Scientist: The target is a halobacterial output domain-containing protein from Halogranum.

Target sequence: MNDEQANGRQSESLAPADRADAATATTVVLSYAPATERVATALSAESYRTYLCRTRRGPVAVGDEFEEFVSCGCGTTRDITLRVEDTVDGAVVTNETRFVFEPRDERGG

Starting binder: GPSLLEIVESFYEASEAEKVEIFRELMRQLSEQNKKRVIDFLAENMGPLGGKGFSEEDIVRLIKKHPEDFREMLQENREEFEALIEEIENQ

Folding the sequences together gives this model.
């Protein structure tokens, strides 16, 4: 009774081990808002990359948004929003993942 | 009351709300100069800050926003942090 229908699709359609091997993103493209030079400079720091790798480790998807903030110097901070625009070679953030930042005009939406 | 090092040791097991209260108690026991030293140590190791000149409230903000990142940062820097606290305690 449930002999062939249970086997045919499972033997062909799913490779569960391949799903568990979701590939590391070599690059994640993030857009930022507000788009100022000060924000761009803060995001370029290696310490910020390390922070994102730590706090966003794991799978990400295009369209994901993160409320974050950056240092603007002299003990001040500025709130920003980051959004995933693209991932390269995979979609899993690891300690090796690099981030590319693009300005996003909040009024452009 | 507890020593500074005992206060710091309670940090690692505390809940988010307890961590904030423990951090504020630590700050209350420190001189303004030593308060700045501790805040600067923490802020230099927390990526969004990444520097000096921040306030106690900036640290509290990060504890609340990313409590697991704060815990991991403290554990990665535990020996250096405890050495700073011991130095302060022995002044």
């Amino acid at each position: 009774m449930n002999d062939e229908q249970a086997n045919g699709r499972q033997s062909e359609s799913l490779a569960p081990a391949d799903r568990a091997d979701a590939a590391t993103a070599t690059t994640v493209v993030l857009s930022y808002a507000p788009a100022t030079e000060r924000v761009a400079t803060a995001l370029s720091a290696e310490s910020y990359r390390t922070y994102l790798c730590r706090t966003r480790r794991g799978p990400v998807a295009v369209g994901d948004e993160f409320e974050e903030f950056v240092s603007c110097g002299c003990g001040t901070t500025r709130d920003i929003t980051l959004r995933v625009e693209d991932t390269v070679d995979g979609a899993v953030v690891t300690n090796e993942t690099r981030f590319v930042f693009e300005p996003r005009d909040e009024r452009g939406g | 009351g507890p020593s500074l090092l005992e206060i710091v040791e309670s940090f690692y097991e505390a809940s988010e709300a307890e961590k904030v209260e423990i951090f504020r108690e630590l700050m209350r026991q420190l001189s303004e100069q030593n308060k700045k030293r501790v805040i600067d140590f923490l802020a230099e190791n927390m990526g969004p800050l990444g520097g000096k000149g921040f306030s106690e409230e900036d640290i509290v903000r990060l504890i609340k926003k990313h409590p697991e990142d704060f815990r991991e940062m403290l554990q990665e820097n535990r020996e250096e942090f405890e050495a700073l606290i011991e130095e302060i305690e022995n002044q």

Colleague: All structures and binding effects here are predictions from modelled interfaces, not measurements.

Scientist: In the binder's fourth helix, R61 rests against target F69, hydrogen-bonds to T77 and forms a salt bridge with D79. What does R61Q do?

Colleague: It ranks about level, so the starting design remains the running best. Glutamine touches target F69 and T77, and the binder shifts, losing a backbone hydrogen bond to S71 while making other contacts. Binder K65 now pairs with target D79, which may compensate for the missing arginine.

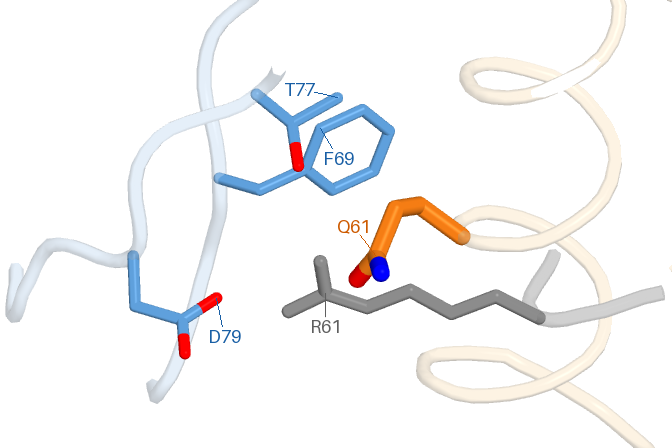
R61Q near target F69, T77 and D79, with the old side chain gray, the new one orange and target residues blue. Dashes in these pictures mark polar contacts in a single prediction; the discussion ignores those that don't recur across predictions.

Scientist: Binder F54, in a loop, lies against target S71, G75 and T77. What about F54K?

Colleague: That is predicted to impair binding. The variant cannot be placed reliably, so I can only suggest that this small, uncharged patch accommodates a positive charge poorly.

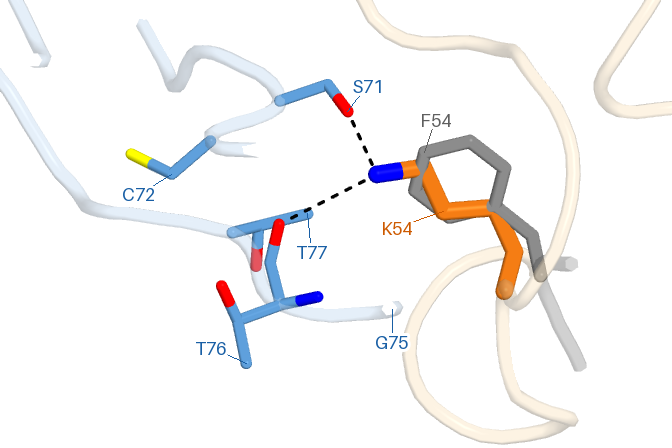
F54K beside target S71, G75 and T77.

Scientist: D58, in the binder's fourth helix, only grazes target G75 and T77. How does D58R fare?

Colleague: It ranks lower, with no dependable binding arrangement. The aspartate's faint contacts don't explain why.

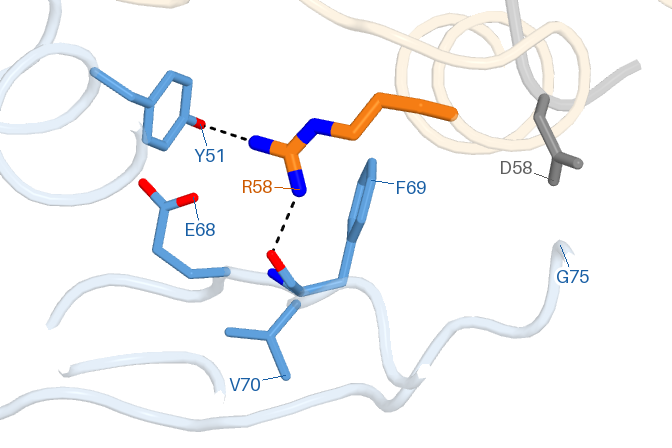
D58R with target Y51, F69 and G75.

Scientist: In the binder's fifth helix, E76 forms a salt bridge with target R54. What if E76D shortens it?

Colleague: Predicted binding is essentially unchanged, and glutamate stays. Aspartate still reaches target R54, suggesting that the charge matters more than the exact length.

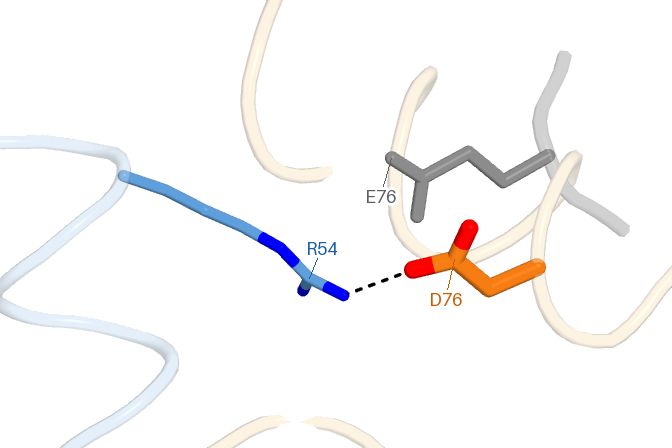
E76D opposite target R54.

Scientist: Binder L62, in the fourth helix, sits against target F69. What happens with L62K?

Colleague: It is expected to hurt, and the binder's placement becomes uncertain. Leucine offers the aromatic ring a nonpolar surface, whereas lysine probably pays a price for partly burying its charge.

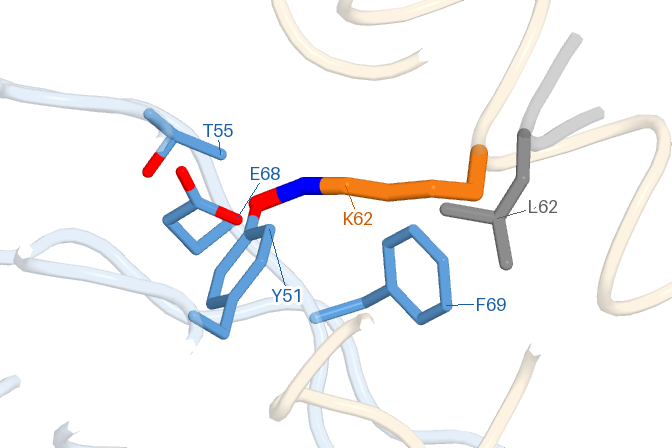
L62K near target Y51, T55, E68 and F69.

Scientist: Back at binder F54, which covers target S71, G75 and T77, what does F54S do?

Colleague: The ranking hardly moves, so the starting design stays. Serine makes no consistent target contact, and binder E72 stops touching target R54. The ring appears dispensable, so lysine's trouble probably comes from what it adds.

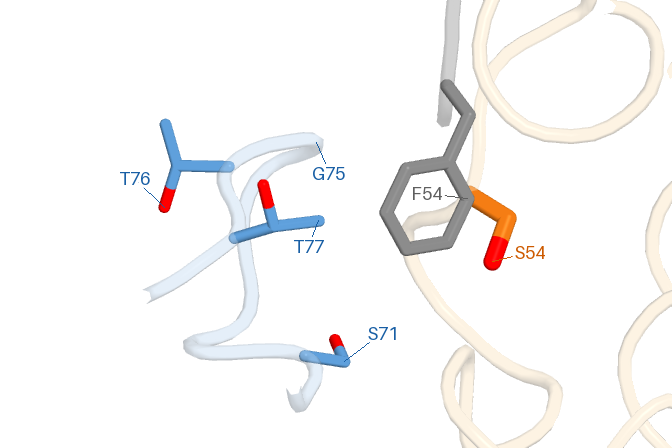
F54S beside target S71, G75, T76 and T77.

Scientist: D69, in the binder's fifth helix, has a salt bridge with target R54 and touches T55. What about D69A?

Colleague: It is predicted to improve binding greatly and becomes the running best. Alanine nestles against target R54. Binder M46 gains contact with target Y51 and binder M73 with target R54, while binder E72 leaves R54 for a salt bridge with target R57. A small nonpolar residue probably lets the surfaces fit together better, outweighing the lost charge pair.

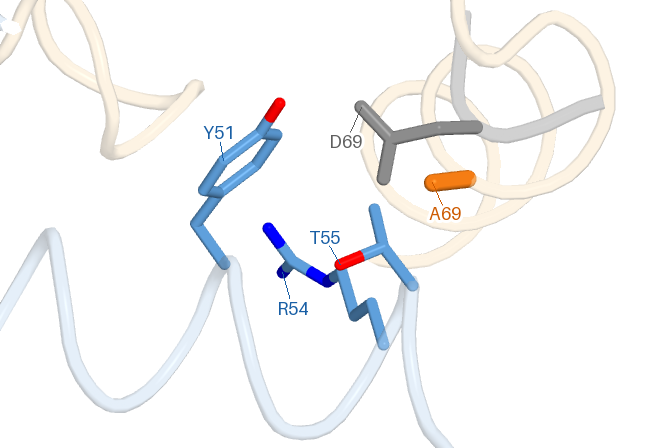
D69A with target Y51, R54 and T55.

Scientist: With D69A carried forward, binder R61 contacts target F69 and pairs with D79. How does R61K compare?

Colleague: It ranks about the same, and arginine is retained. Lysine preserves both interactions, so either long, positive side chain seems adequate.

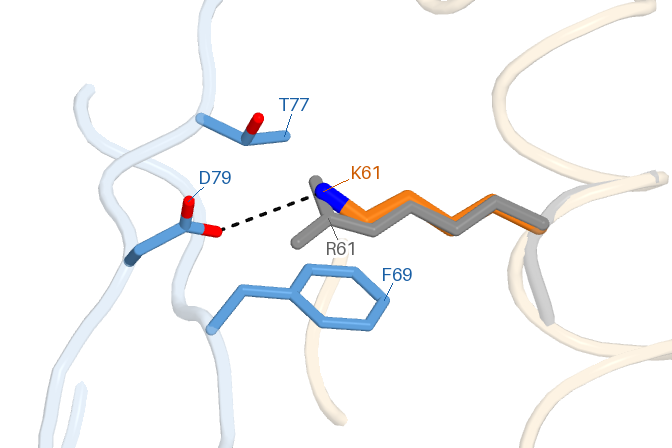
R61K near target F69, T77 and D79.

Scientist: Binder A69 now rests on target R54. What does A69K do there?

Colleague: It ranks far lower, and no trustworthy bound structure emerges. Lysine likely crowds a close approach while bringing positive charge toward the target's arginine. That fits alanine outranking both of the larger, charged residues.

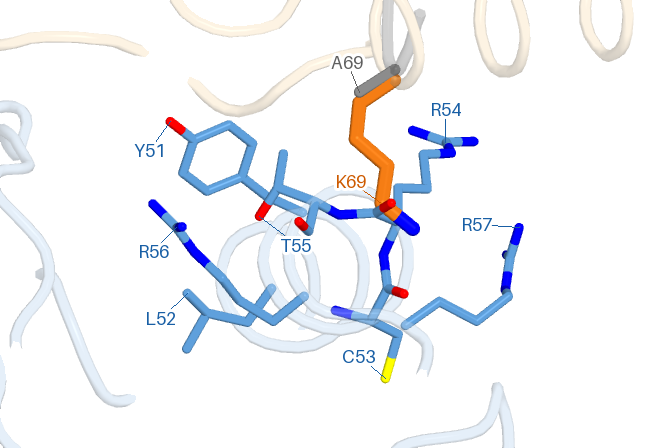
A69K, laid onto the earlier design's pose, near target Y51, R54, T55, R56 and R57.

Scientist: K65, in the binder's fourth helix, hydrogen-bonds to the backbone of target E67 and lies along E68 and F69. What about K65R?

Colleague: The substitution is expected to hurt. Arginine keeps the hydrogen bond and the contact with target F69 but loses E68. Its broad, flat tip may fit less neatly despite carrying the same charge.

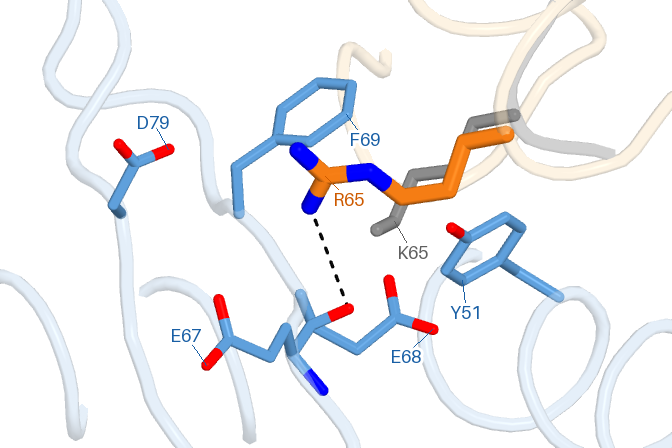
K65R beside target E67, E68 and F69.

Scientist: What if R61Q is made with D69A present, where binder R61 touches target F69 and bridges to D79?

Colleague: Here it is predicted to impair binding severely. Glutamine holds no stable contact, and binder K65 loses its packing against target E68. Unlike in the first trial, no replacement salt bridge to target D79 appears, which may explain why the same substitution behaves so differently.

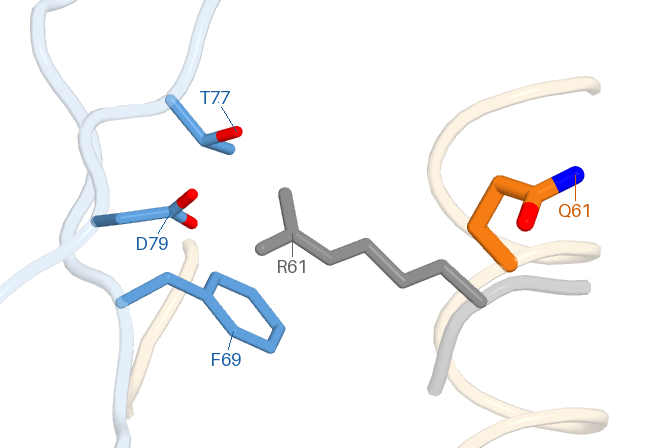
R61Q with target F69, T77 and D79.

Scientist: Binder H66, in a loop, hydrogen-bonds to target Y51 and E68 and presses against Y51 and T55. How does H66I fare?

Colleague: It ranks much lower, leaving the binding geometry unresolved. Histidine combines a flat ring with hydrogen-bonding nitrogens. Branched, nonpolar isoleucine supplies neither, which is a plausible cause.

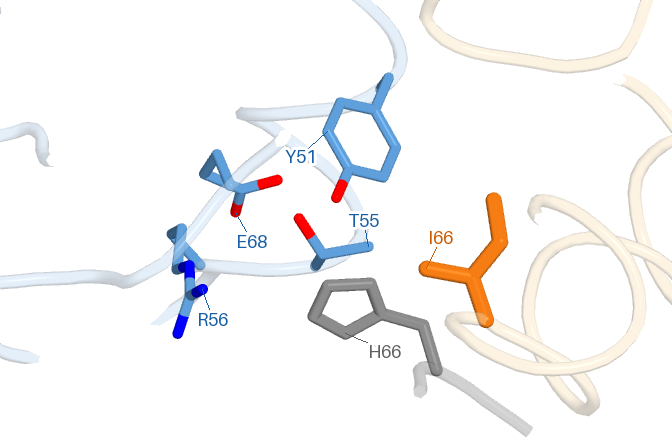
H66I among target Y51, T55, R56 and E68.

Scientist: Binder E76 still pairs with target R54. What happens with E76I?

Colleague: That is expected to hurt. Isoleucine only brushes target R54, and binder M46 loses contact with target Y51. Together with the tolerated aspartate, this points to a preference for negative charge.

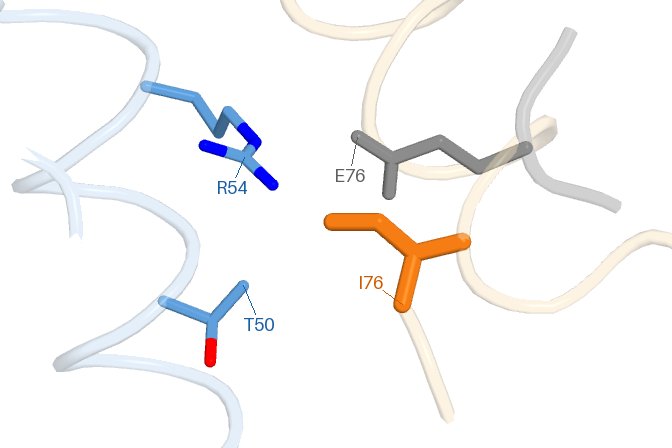
E76I near target T50 and R54.

Scientist: In a binder loop, P48 touches target Y48, Y51 and F69, and its backbone hydrogen-bonds to that of target S71. What does P48L do?

Colleague: It ranks higher and joins D69A in the running best. Leucine lies against target Y48 and Y51, and its flexible nonpolar side chain may fit those rings better. The contacts alone don't settle it, since some are lost and binder K65 comes near the similarly charged target R56.

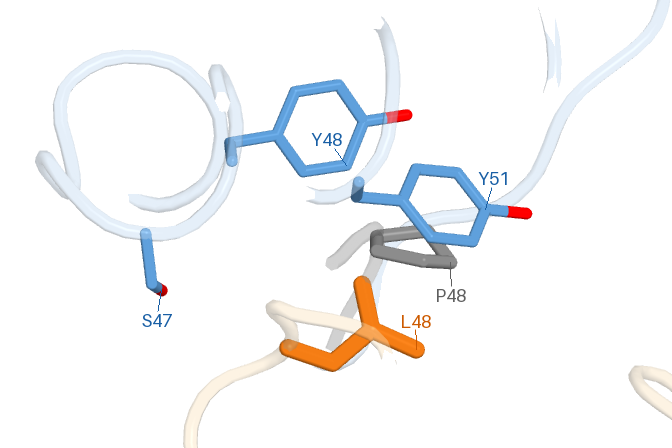
P48L, with the old binder laid onto the new pose, beside target S47, Y48 and Y51.

Scientist: With binder L48 against target Y48 and Y51, what about L48F?

Colleague: No real change in binding is predicted, so leucine stays. Phenylalanine also reaches target F69 and V70, but binder N45 loses a backbone hydrogen bond to target R54, and binder F54 leaves target S71. The gains and losses may cancel.

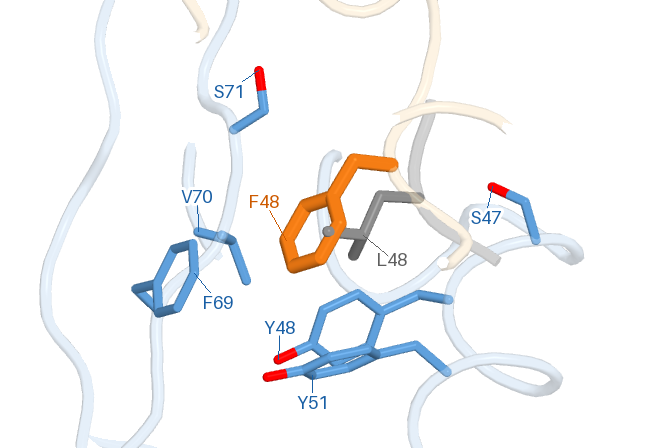
L48F with target Y48, Y51, F69 and V70.

Scientist: In the running best, binder F54 leans on just target S71. How does F54L compare?

Colleague: It is expected to help and is carried forward. Leucine merely skims target S71 and T77, so direct contacts don't account for the gain. A smaller nonpolar residue may suit the loop, though serine and lysine were assessed in a different background.

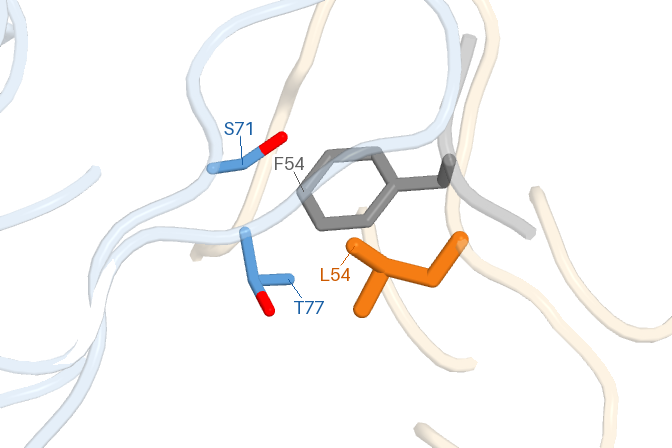
F54L near target S71 and T77.

Scientist: Binder G50, also in a loop, hydrogen-bonds through its backbone to target S71. What does G50Q do?

Colleague: It is predicted to improve binding and enters the running best. Glutamine hydrogen-bonds to the backbone of target A42 and touches A45, while binder K52 gains a backbone-to-backbone hydrogen bond with target G73. The side chain probably anchors the loop to a surface that glycine cannot reach.

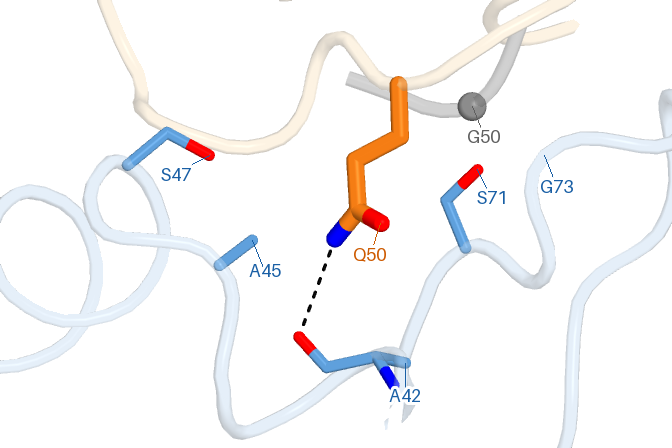
G50Q with target A42, A45, S71 and G73.

Scientist: Binder R61 still meets target F69 and pairs with D79. What about R61T?

Colleague: It ranks far lower. Threonine touches target F69, but the salt bridge disappears, as does the bond between binder K52 and target G73. As with glutamine after D69A, leaving target D79 without a positive partner seems costly.

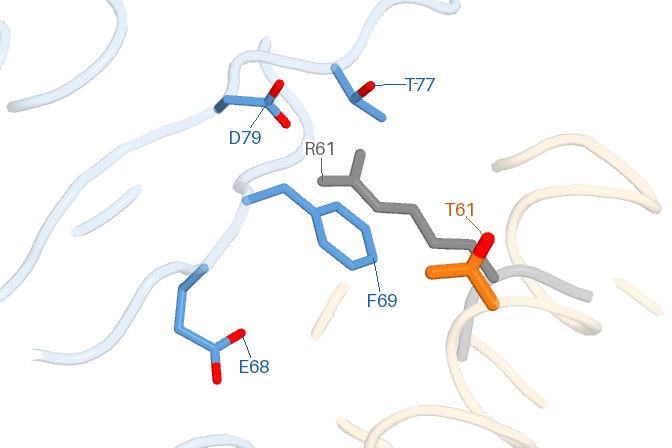
R61T beside target E68, F69, T77 and D79.

Scientist: Which design ranks highest overall?

Colleague: The one carrying P48L/G50Q/F54L/D69A. It ranks far above the start, and its interface is predicted with confidence.

Final binder: GPSLLEIVESFYEASEAEKVEIFRELMRQLSEQNKKRVIDFLAENMGLLQGKGLSEEDIVRLIKKHPEAFREMLQENREEFEALIEEIENQ

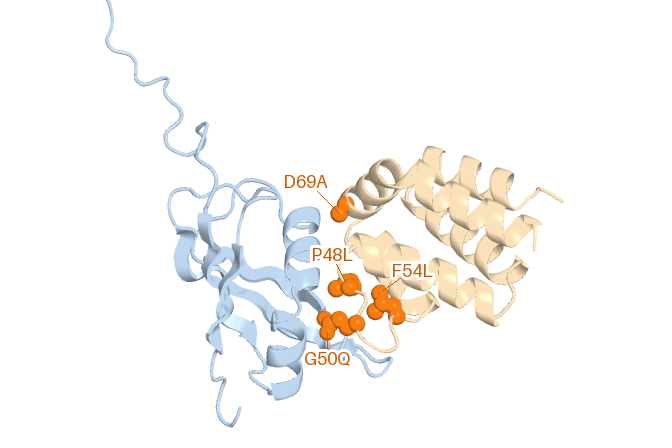
The final complex, with the target pale blue, the binder pale orange and side chains that differ from the start as orange spheres.

Scientist: So what does this target want from a binder?

Colleague: The predictions favor nonpolar cover for target Y48, Y51 and F69, supplied by leucine or phenylalanine at binder position 48 and leucine at 62. They strongly favor alanine at binder position 69, against target R54 and T55, with binder M46 and M73 packing nearby.

Around that core, they favor a long positive residue at binder position 61 for target D79, and an acidic one at 76 for target R54. Binder K65 and Q50 hydrogen-bond to the target's backbone, and binder H66 both packs and hydrogen-bonds. Leucine is preferred to phenylalanine at binder position 54, although it makes little contact.

On the binder, the predictions argue against lysine at 54, 62 or 69, arginine at 58 or 65, isoleucine at 66 or 76, and a neutral residue at 61 unless another side chain takes over its salt bridge.